The surface that this binder covers is a greasy patch ringed by charge, formed by a loop and the helices on either side of it. It belongs to a three-helix bundle dimerization domain-containing protein from Nocardioides sp. All the structures here are computed, and so are the outcomes inferred from them; nothing has been measured.

Target sequence: MATMTEPEMVALVTTRLHDRLPDFSPRQIEEEVVAVLSTFAASKVRSFLPILVERQALMRLHGLSGRDGAEPPQDAQSI

Starting binder, a minibinder of 84 residues: SAEAERLKARNAALDPRGVMLIWRMEDGERTPEVIAEAREVLRQLEEVHRRLRAYDPAYITDEDRASIRFFRQELREAERYAQQ

Predicted complex (target, then binder):
Amino acid sequence: MATMTEPEMVALVTTRLHDRLPDFSPRQIEEEVVAVLSTFAASKVRSFLPILVERQALMRLHGLSGRDGAEPPQDAQSI
Amino acid sequence: SAEAERLKARNAALDPRGVMLIWRMEDGERTPEVIAEAREVLRQLEEVHRRLRAYDPAYITDEDRASIRFFRQELREAERYAQQ
Repeated sequence: MATMTEPEMVALVTTRLHDRLPDFSPRQIEEEVVAVLSTFAASKVRSFLPILVERQALMRLHGLSGRDGAEPPQDAQSI
Repeated sequence: SAEAERLKARNAALDPRGVMLIWRMEDGERTPEVIAEAREVLRQLEEVHRRLRAYDPAYITDEDRASIRFFRQELREAERYAQQ
């Protein structure tokens, strides 16, 4: 399919991340993917959103496995 | 604004093709066919982004610009790899 819906994107990104991070459940990964996706809500045009979401969710999940899941990026202030 | 809507629609059609091409190249699929399609999609996206920015800079964020730079990097790496 040439057009990707948001649920399709979340599913694809979750699957790709689970392949890399088998110690996290798909539900844990999906929750992080959705959370990251919500941080991009402010813009009318979002180039390669699935790529950005995948990369940021991966960073966040690595932070959780390492230690503290604490601080969101400072530039995540949308609007 | 009809022009901006047309450009947004064109971007919406190209964007998922770009995503799938990036993932294919990252997964090791760097065939001449994939590279040629990626080169053409990138060219069209750069044109659409340029025109959207000229119409209204707010349509293209810094994150959007970084995403295009990333695609360009991925393509250059795939091309270099295919030369080897």

On the target, F48, P50 and I51 supply much of the grease, with L12 and V13 on a neighbouring helix. Around them lie the positive K44, R16 and R55, the negative E54, and the polar S47. The binder meets this patch with helix 1, mainly D15, V19, I22, W23, E26 and D27, and with helix 3, where S67, I68, F70 and F71 sit. This starting binder is the first reference, and each variant is compared with the reference of its moment.

What happens if the binder's W23, in helix 1, becomes isoleucine while S67, in helix 3, becomes valine (W23I with S67V)? The variant falls far behind in the prediction, and the reference stays. W23 had covered target L12, V13, R16, P50 and I51 and hydrogen-bonded to E54; S67 had hydrogen-bonded to the backbone of S47. The model no longer places either new side chain reliably. Neither isoleucine nor valine has a side chain that can hydrogen-bond, which may contribute, but the two edits cannot be separated.

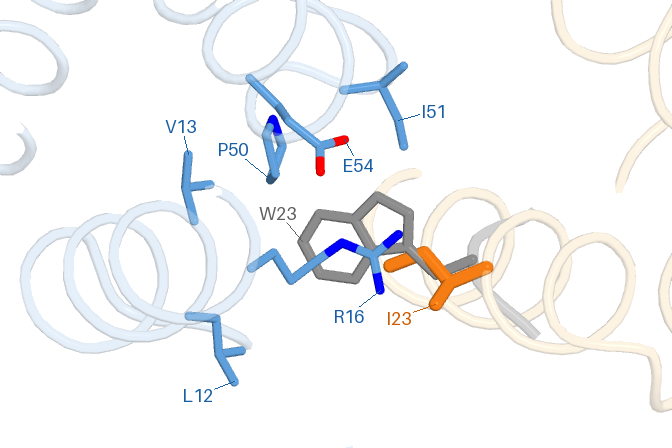
Close-up of W23I, with the old side chain gray, the new one orange and target residues L12, V13, R16, P50, I51 and E54 blue, the variant being laid onto the earlier design's pose. Throughout, dashed lines are the polar contacts of just the one model drawn; a bond that most other predictions lack is treated as absent in the text.

Would valine serve at D15 in helix 1, with leucine at E63 in helix 3 (D15V with E63L)? This variant comes out behind, so the reference holds. D15 had touched target S47 and F48 and hydrogen-bonded to the backbone of F48; V15 keeps only the contact with F48. At 63, a marginal contact with R46 gives way to equally marginal ones with F40 and L52. Losing a polar side chain at 15 probably matters, though the pair hides each edit's share.

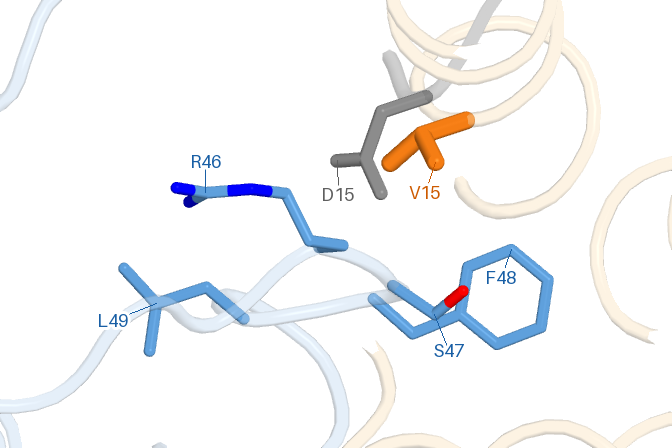
Close-up of D15V beside target residues R46, S47, F48 and L49.

And if W23 alone becomes leucine (W23L)? Binding is predicted to be impaired, and the reference is unchanged. L23 still rests against target R16 and I51, but gives up L12, V13, P50 and E54, including the hydrogen bond to E54. The likely reason is size: leucine is smaller than tryptophan and covers less.

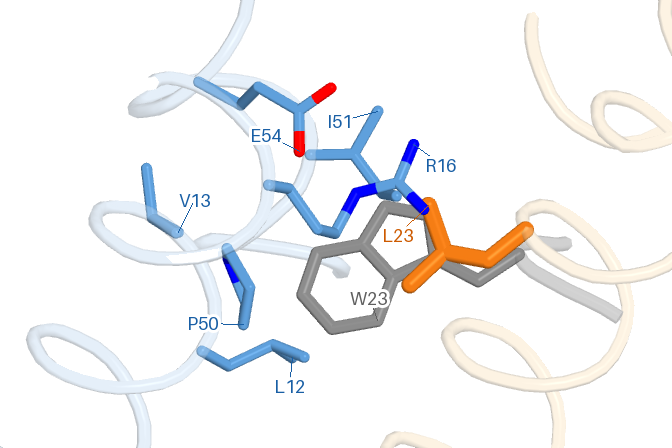
Close-up of W23L with target residues L12, V13, R16, P50, I51 and E54.

How does the patch respond when V19, one helical turn before W23, becomes serine (V19S)? The variant lands far behind in the prediction, leaving the reference as it was. V19 had nestled against target F48, P50 and I51, and the model finds no dependable position for S19. Serine is small and polar, presumably a poor partner for so greasy a spot.

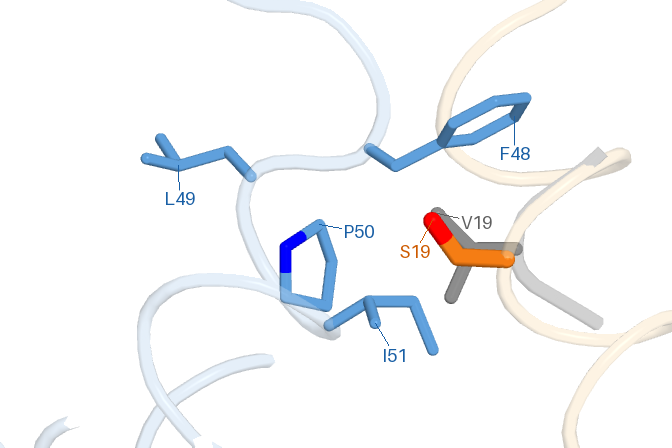
Close-up of V19S with target residues F48, L49, P50 and I51.

What if W23L returns, this time with S67 turned into aspartate (W23L with S67D)? The pair is predicted to improve binding and becomes the new reference. L23 again touches only target R16 and I51. D67, however, hydrogen-bonds to the backbones of R46 and S47 and to S47 itself, and lies against R46, S47 and F48. The whole pose shifts too. Since W23L alone fell behind, S67D appears to make the difference in this setting, perhaps because its charged side chain is a stronger hydrogen-bonding partner than serine's.

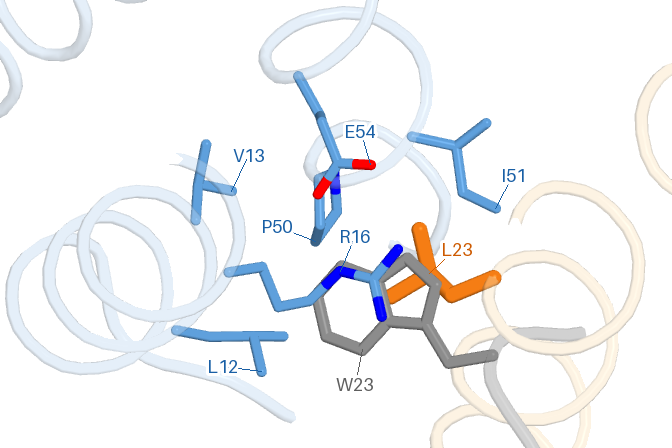
Close-up of W23L, from the variant that also carries S67D, with target residues L12, V13, R16, P50, I51 and E54.

Can E63, in helix 3, be shortened to aspartate (E63D)? The prediction puts the variant level with the reference, which stays. In the shifted pose, E63 sits against target K44 and R46 and forms a salt bridge with K44, and D63 does the same. The negative charge is kept, which probably explains the tie, even though neighbouring D62 loses its own salt bridge with K44.

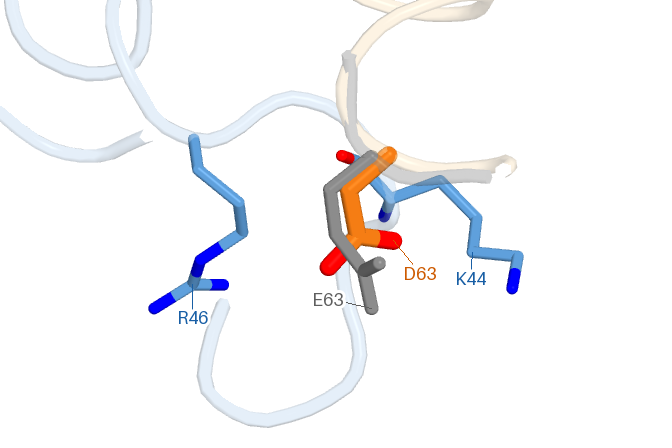
Close-up of E63D with target residues K44 and R46.

Next, what becomes of the design when N11, near the start of helix 1, turns to leucine and D67 to glutamate (N11L with D67E)? It drops far behind in the prediction, and the reference remains. L11 has no lasting contact with the target, where N11 had touched M1. E67 retains the hydrogen bonds to R46 and S47, trading contact with R46 for contact with V45. These contacts do not account for so large a fall, and the edits came together.

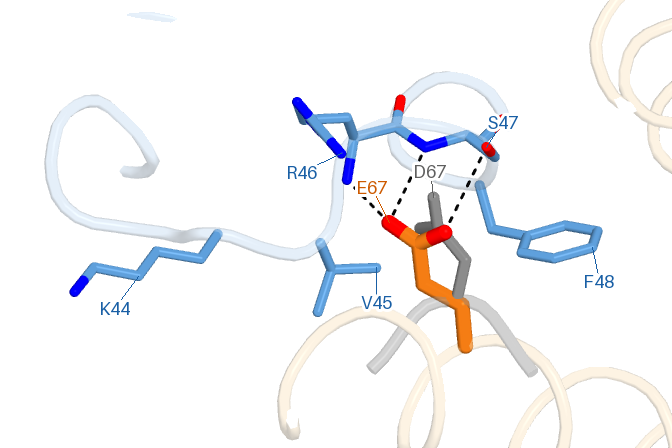
Close-up of D67E with target residues K44, V45, R46, S47 and F48.

Does a shorter acid suit position 26 in helix 1 (E26D)? The variant comes out ahead in the prediction and is the new reference. Both side chains form a salt bridge with target R55, but E26 had also sat near E54, a clash of like charges absent from this model of D26. Easing that repulsion may help.

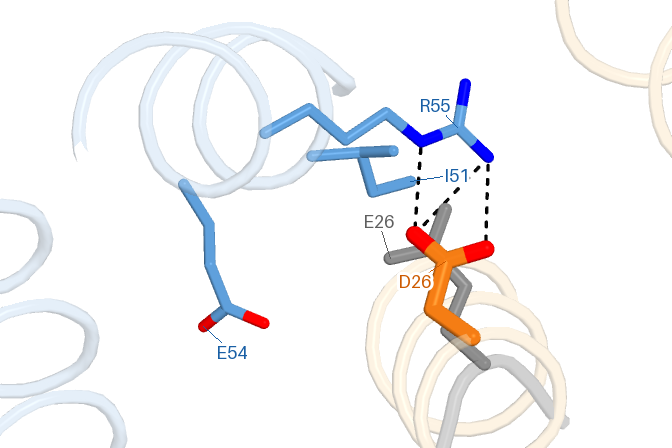
Close-up of E26D with target residues I51, E54 and R55.

Suppose D62, in helix 3, becomes phenylalanine (D62F). Does anything change? Hardly: the two are predicted to be about equal, and the reference is kept. D62 only grazes target K44, while F62 rests against it more fully. The added contact earns no visible benefit, perhaps because a lysine offers an aromatic ring little grease.

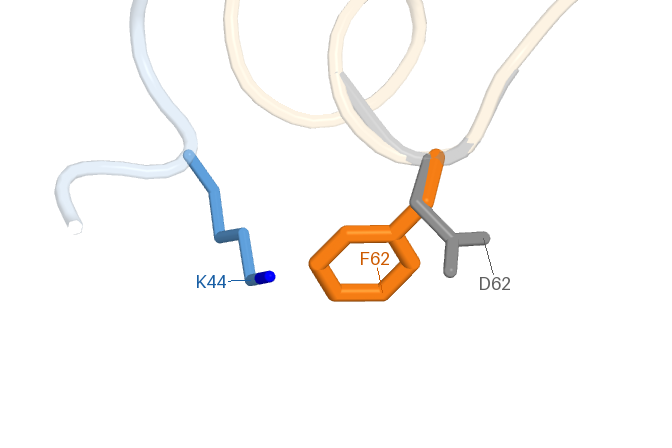
Close-up of D62F with target residue K44.

What if helix 1 turns polar at adjacent positions, with I22 becoming serine and L23 aspartate (I22S with L23D)? Binding is predicted to be impaired severely, so the reference stands. I22 had lain against target F48 and I51, and L23 against R16 and I51; neither replacement is placed with any confidence. Putting polar groups against a greasy surface is the probable fault, though the blame cannot be divided.

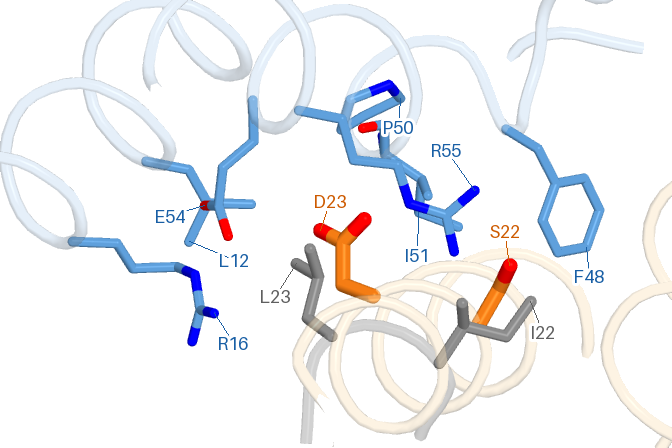
Close-up of L23D and I22S laid onto the earlier design's pose, with target residues L12, R16, F48, P50, I51, E54 and R55.

At P16, early in helix 1, what does leucine do (P16L)? It is predicted to improve binding, and the variant becomes the reference. The residue itself says little about why: P16 brushes target T3 and L16 brushes M4. Elsewhere, D15 regains contact with F48 and D67 gains V45, while M20 loses L12. The contacts leave the cause open.

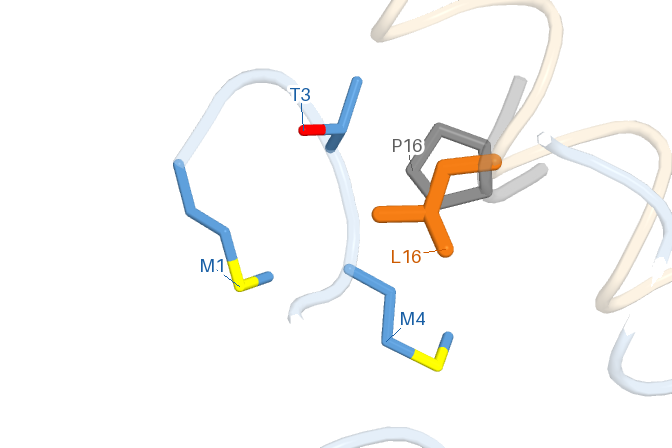
Close-up of P16L with target residues M1, T3 and M4.

Would a larger, aromatic side chain do more there (L16F)? The variant and the reference come out even in the prediction, so L16 stays. F16 makes fuller contact with target M4 than L16 does, yet that extra contact brings no predicted gain.

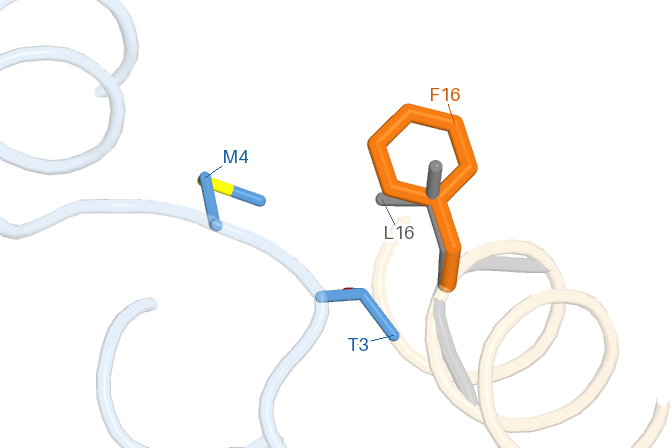
Close-up of L16F with target residues T3 and M4, the old binder being laid onto the new pose.

Could E63 give up its charge and become tyrosine (E63Y)? Again the prediction shows no real difference, and the reference is retained. Y63 still lies against target K44 and R46 but loses the salt bridge with K44. Nearby D62 takes that salt bridge over, which may balance the loss.

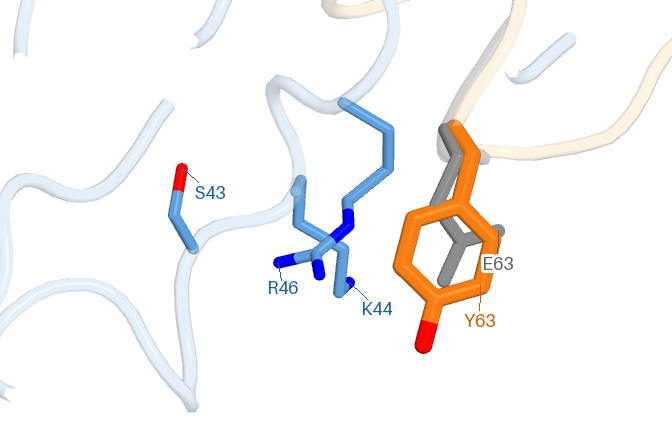
Close-up of E63Y with target residues S43, K44 and R46.

What if D67 goes back to serine in the present design (D67S)? The variant ends up far behind in the prediction, and D67 is kept. D67 had touched target V45, R46, S47 and F48 and hydrogen-bonded to R46 and S47; S67 touches only F48. With those hydrogen bonds gone, the uncharged, shorter side chain seems a poor substitute.

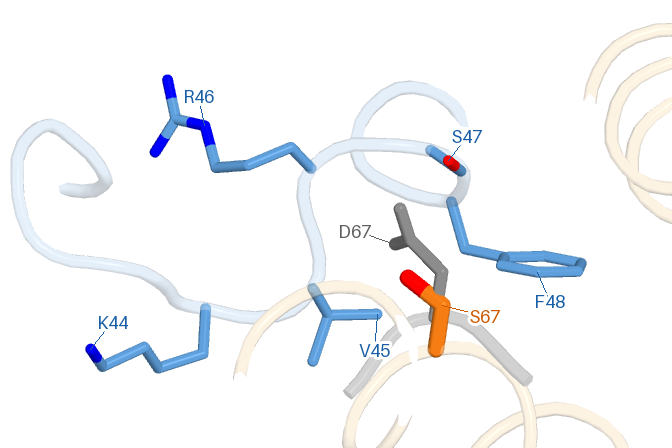
Close-up of D67S with target residues K44, V45, R46, S47 and F48.

Is there room for an aromatic ring at D26 (D26Y)? Binding is predicted to be impaired, and the reference does not move. Y26 gains contact with target I51 and hydrogen-bonds to R55, but the salt bridge with R55 is gone. D26 does sit near E54 in this reference, so its position is not free of strain; even so, the charge pairing with R55 appears to be worth more.

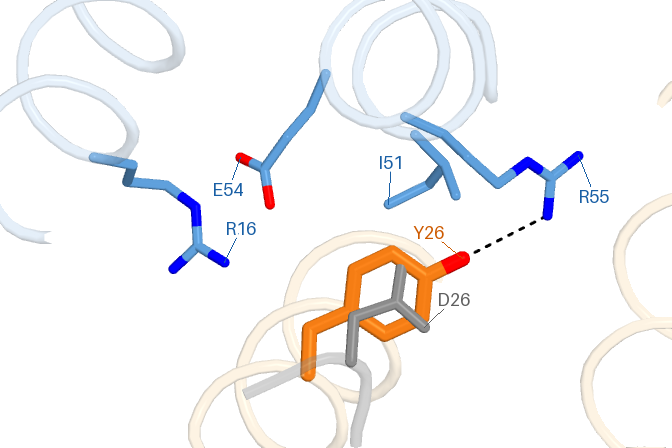
Close-up of D26Y with target residues R16, I51, E54 and R55.

How about histidine at V19 together with glutamate at D27, both in helix 1 (V19H with D27E)? This variant is far behind in the prediction, and the reference survives. H19 still touches target F48 and P50 and adds I51, while E27 keeps the salt bridge with R16. The damage shows at neighbours: L23 loses I51 and its backbone hydrogen bond to R16, and D15 loses F48. Why this follows is unclear, and neither edit can be singled out.

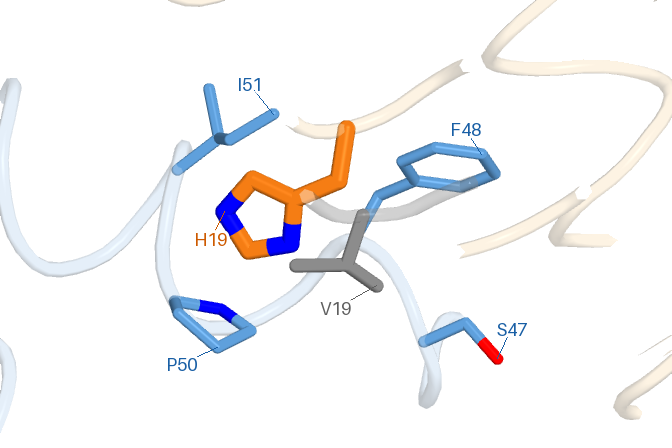
Close-up of V19H with target residues S47, F48, P50 and I51.

And what does a long, positive side chain do at L23 (L23R)? It leaves the variant far behind in the prediction, so L23 remains. R23 still lies against target R16 and I51, but now brings its positive charge close to that of R16. Repulsion between the two is the likely problem.

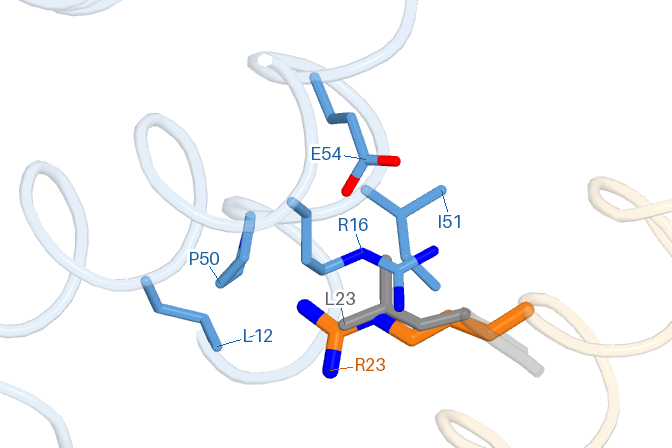
Close-up of L23R with target residues L12, R16, P50, I51 and E54.

The reference now standing is the best design overall. It differs from the starting binder by P16L, W23L, E26D and S67D, and is predicted to bind far better.

Final binder: SAEAERLKARNAALDLRGVMLILRMDDGERTPEVIAEAREVLRQLEEVHRRLRAYDPAYITDEDRADIRFFRQELREAERYAQQ

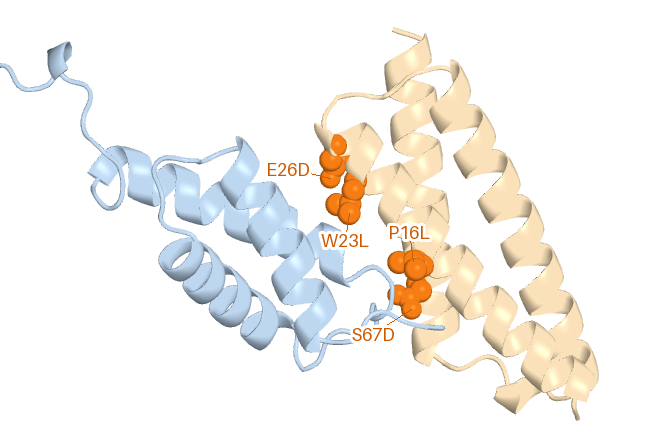
The whole final complex, with the target pale blue, the binder pale orange and the side chains that differ from the start shown as orange spheres.

What, then, does this target want from a binder? For the greasy patch around F48, P50 and I51, the predictions favor hydrophobic side chains from helix 1. Valine at 19 is the clearest case, since serine alone costs a great deal; histidine also failed, though alongside another edit. I22 probably belongs to the same group, but was only changed together with L23. At 23, leucine works in the company of D67, arginine does badly beside R16, and aspartate failed only as part of a pair. Tryptophan was never tried next to D67, so leucine is not shown to be the better of the two.

Position 67 calls for a side chain that hydrogen-bonds to the loop at R46 and S47. Aspartate is favored over serine; glutamate and valine each fared badly, but in paired variants. D15 seems to play a similar polar role near S47, with the same reservation.

Around the edge, charge should be matched. An acid at 26 suits R55, with aspartate preferred to glutamate and to tyrosine, and D27 faces R16, though its own worth is not isolated. Positions 62 and 63, near K44, are forgiving: single changes there make little difference. At 16, leucine is favored over proline and phenylalanine does equally well, for reasons the contacts do not reveal.

The things to avoid are polar groups pressed into the greasy patch, a positive charge beside R16, and the loss of the hydrogen bonds to the loop. Extra contact alone is no guarantee of a better prediction.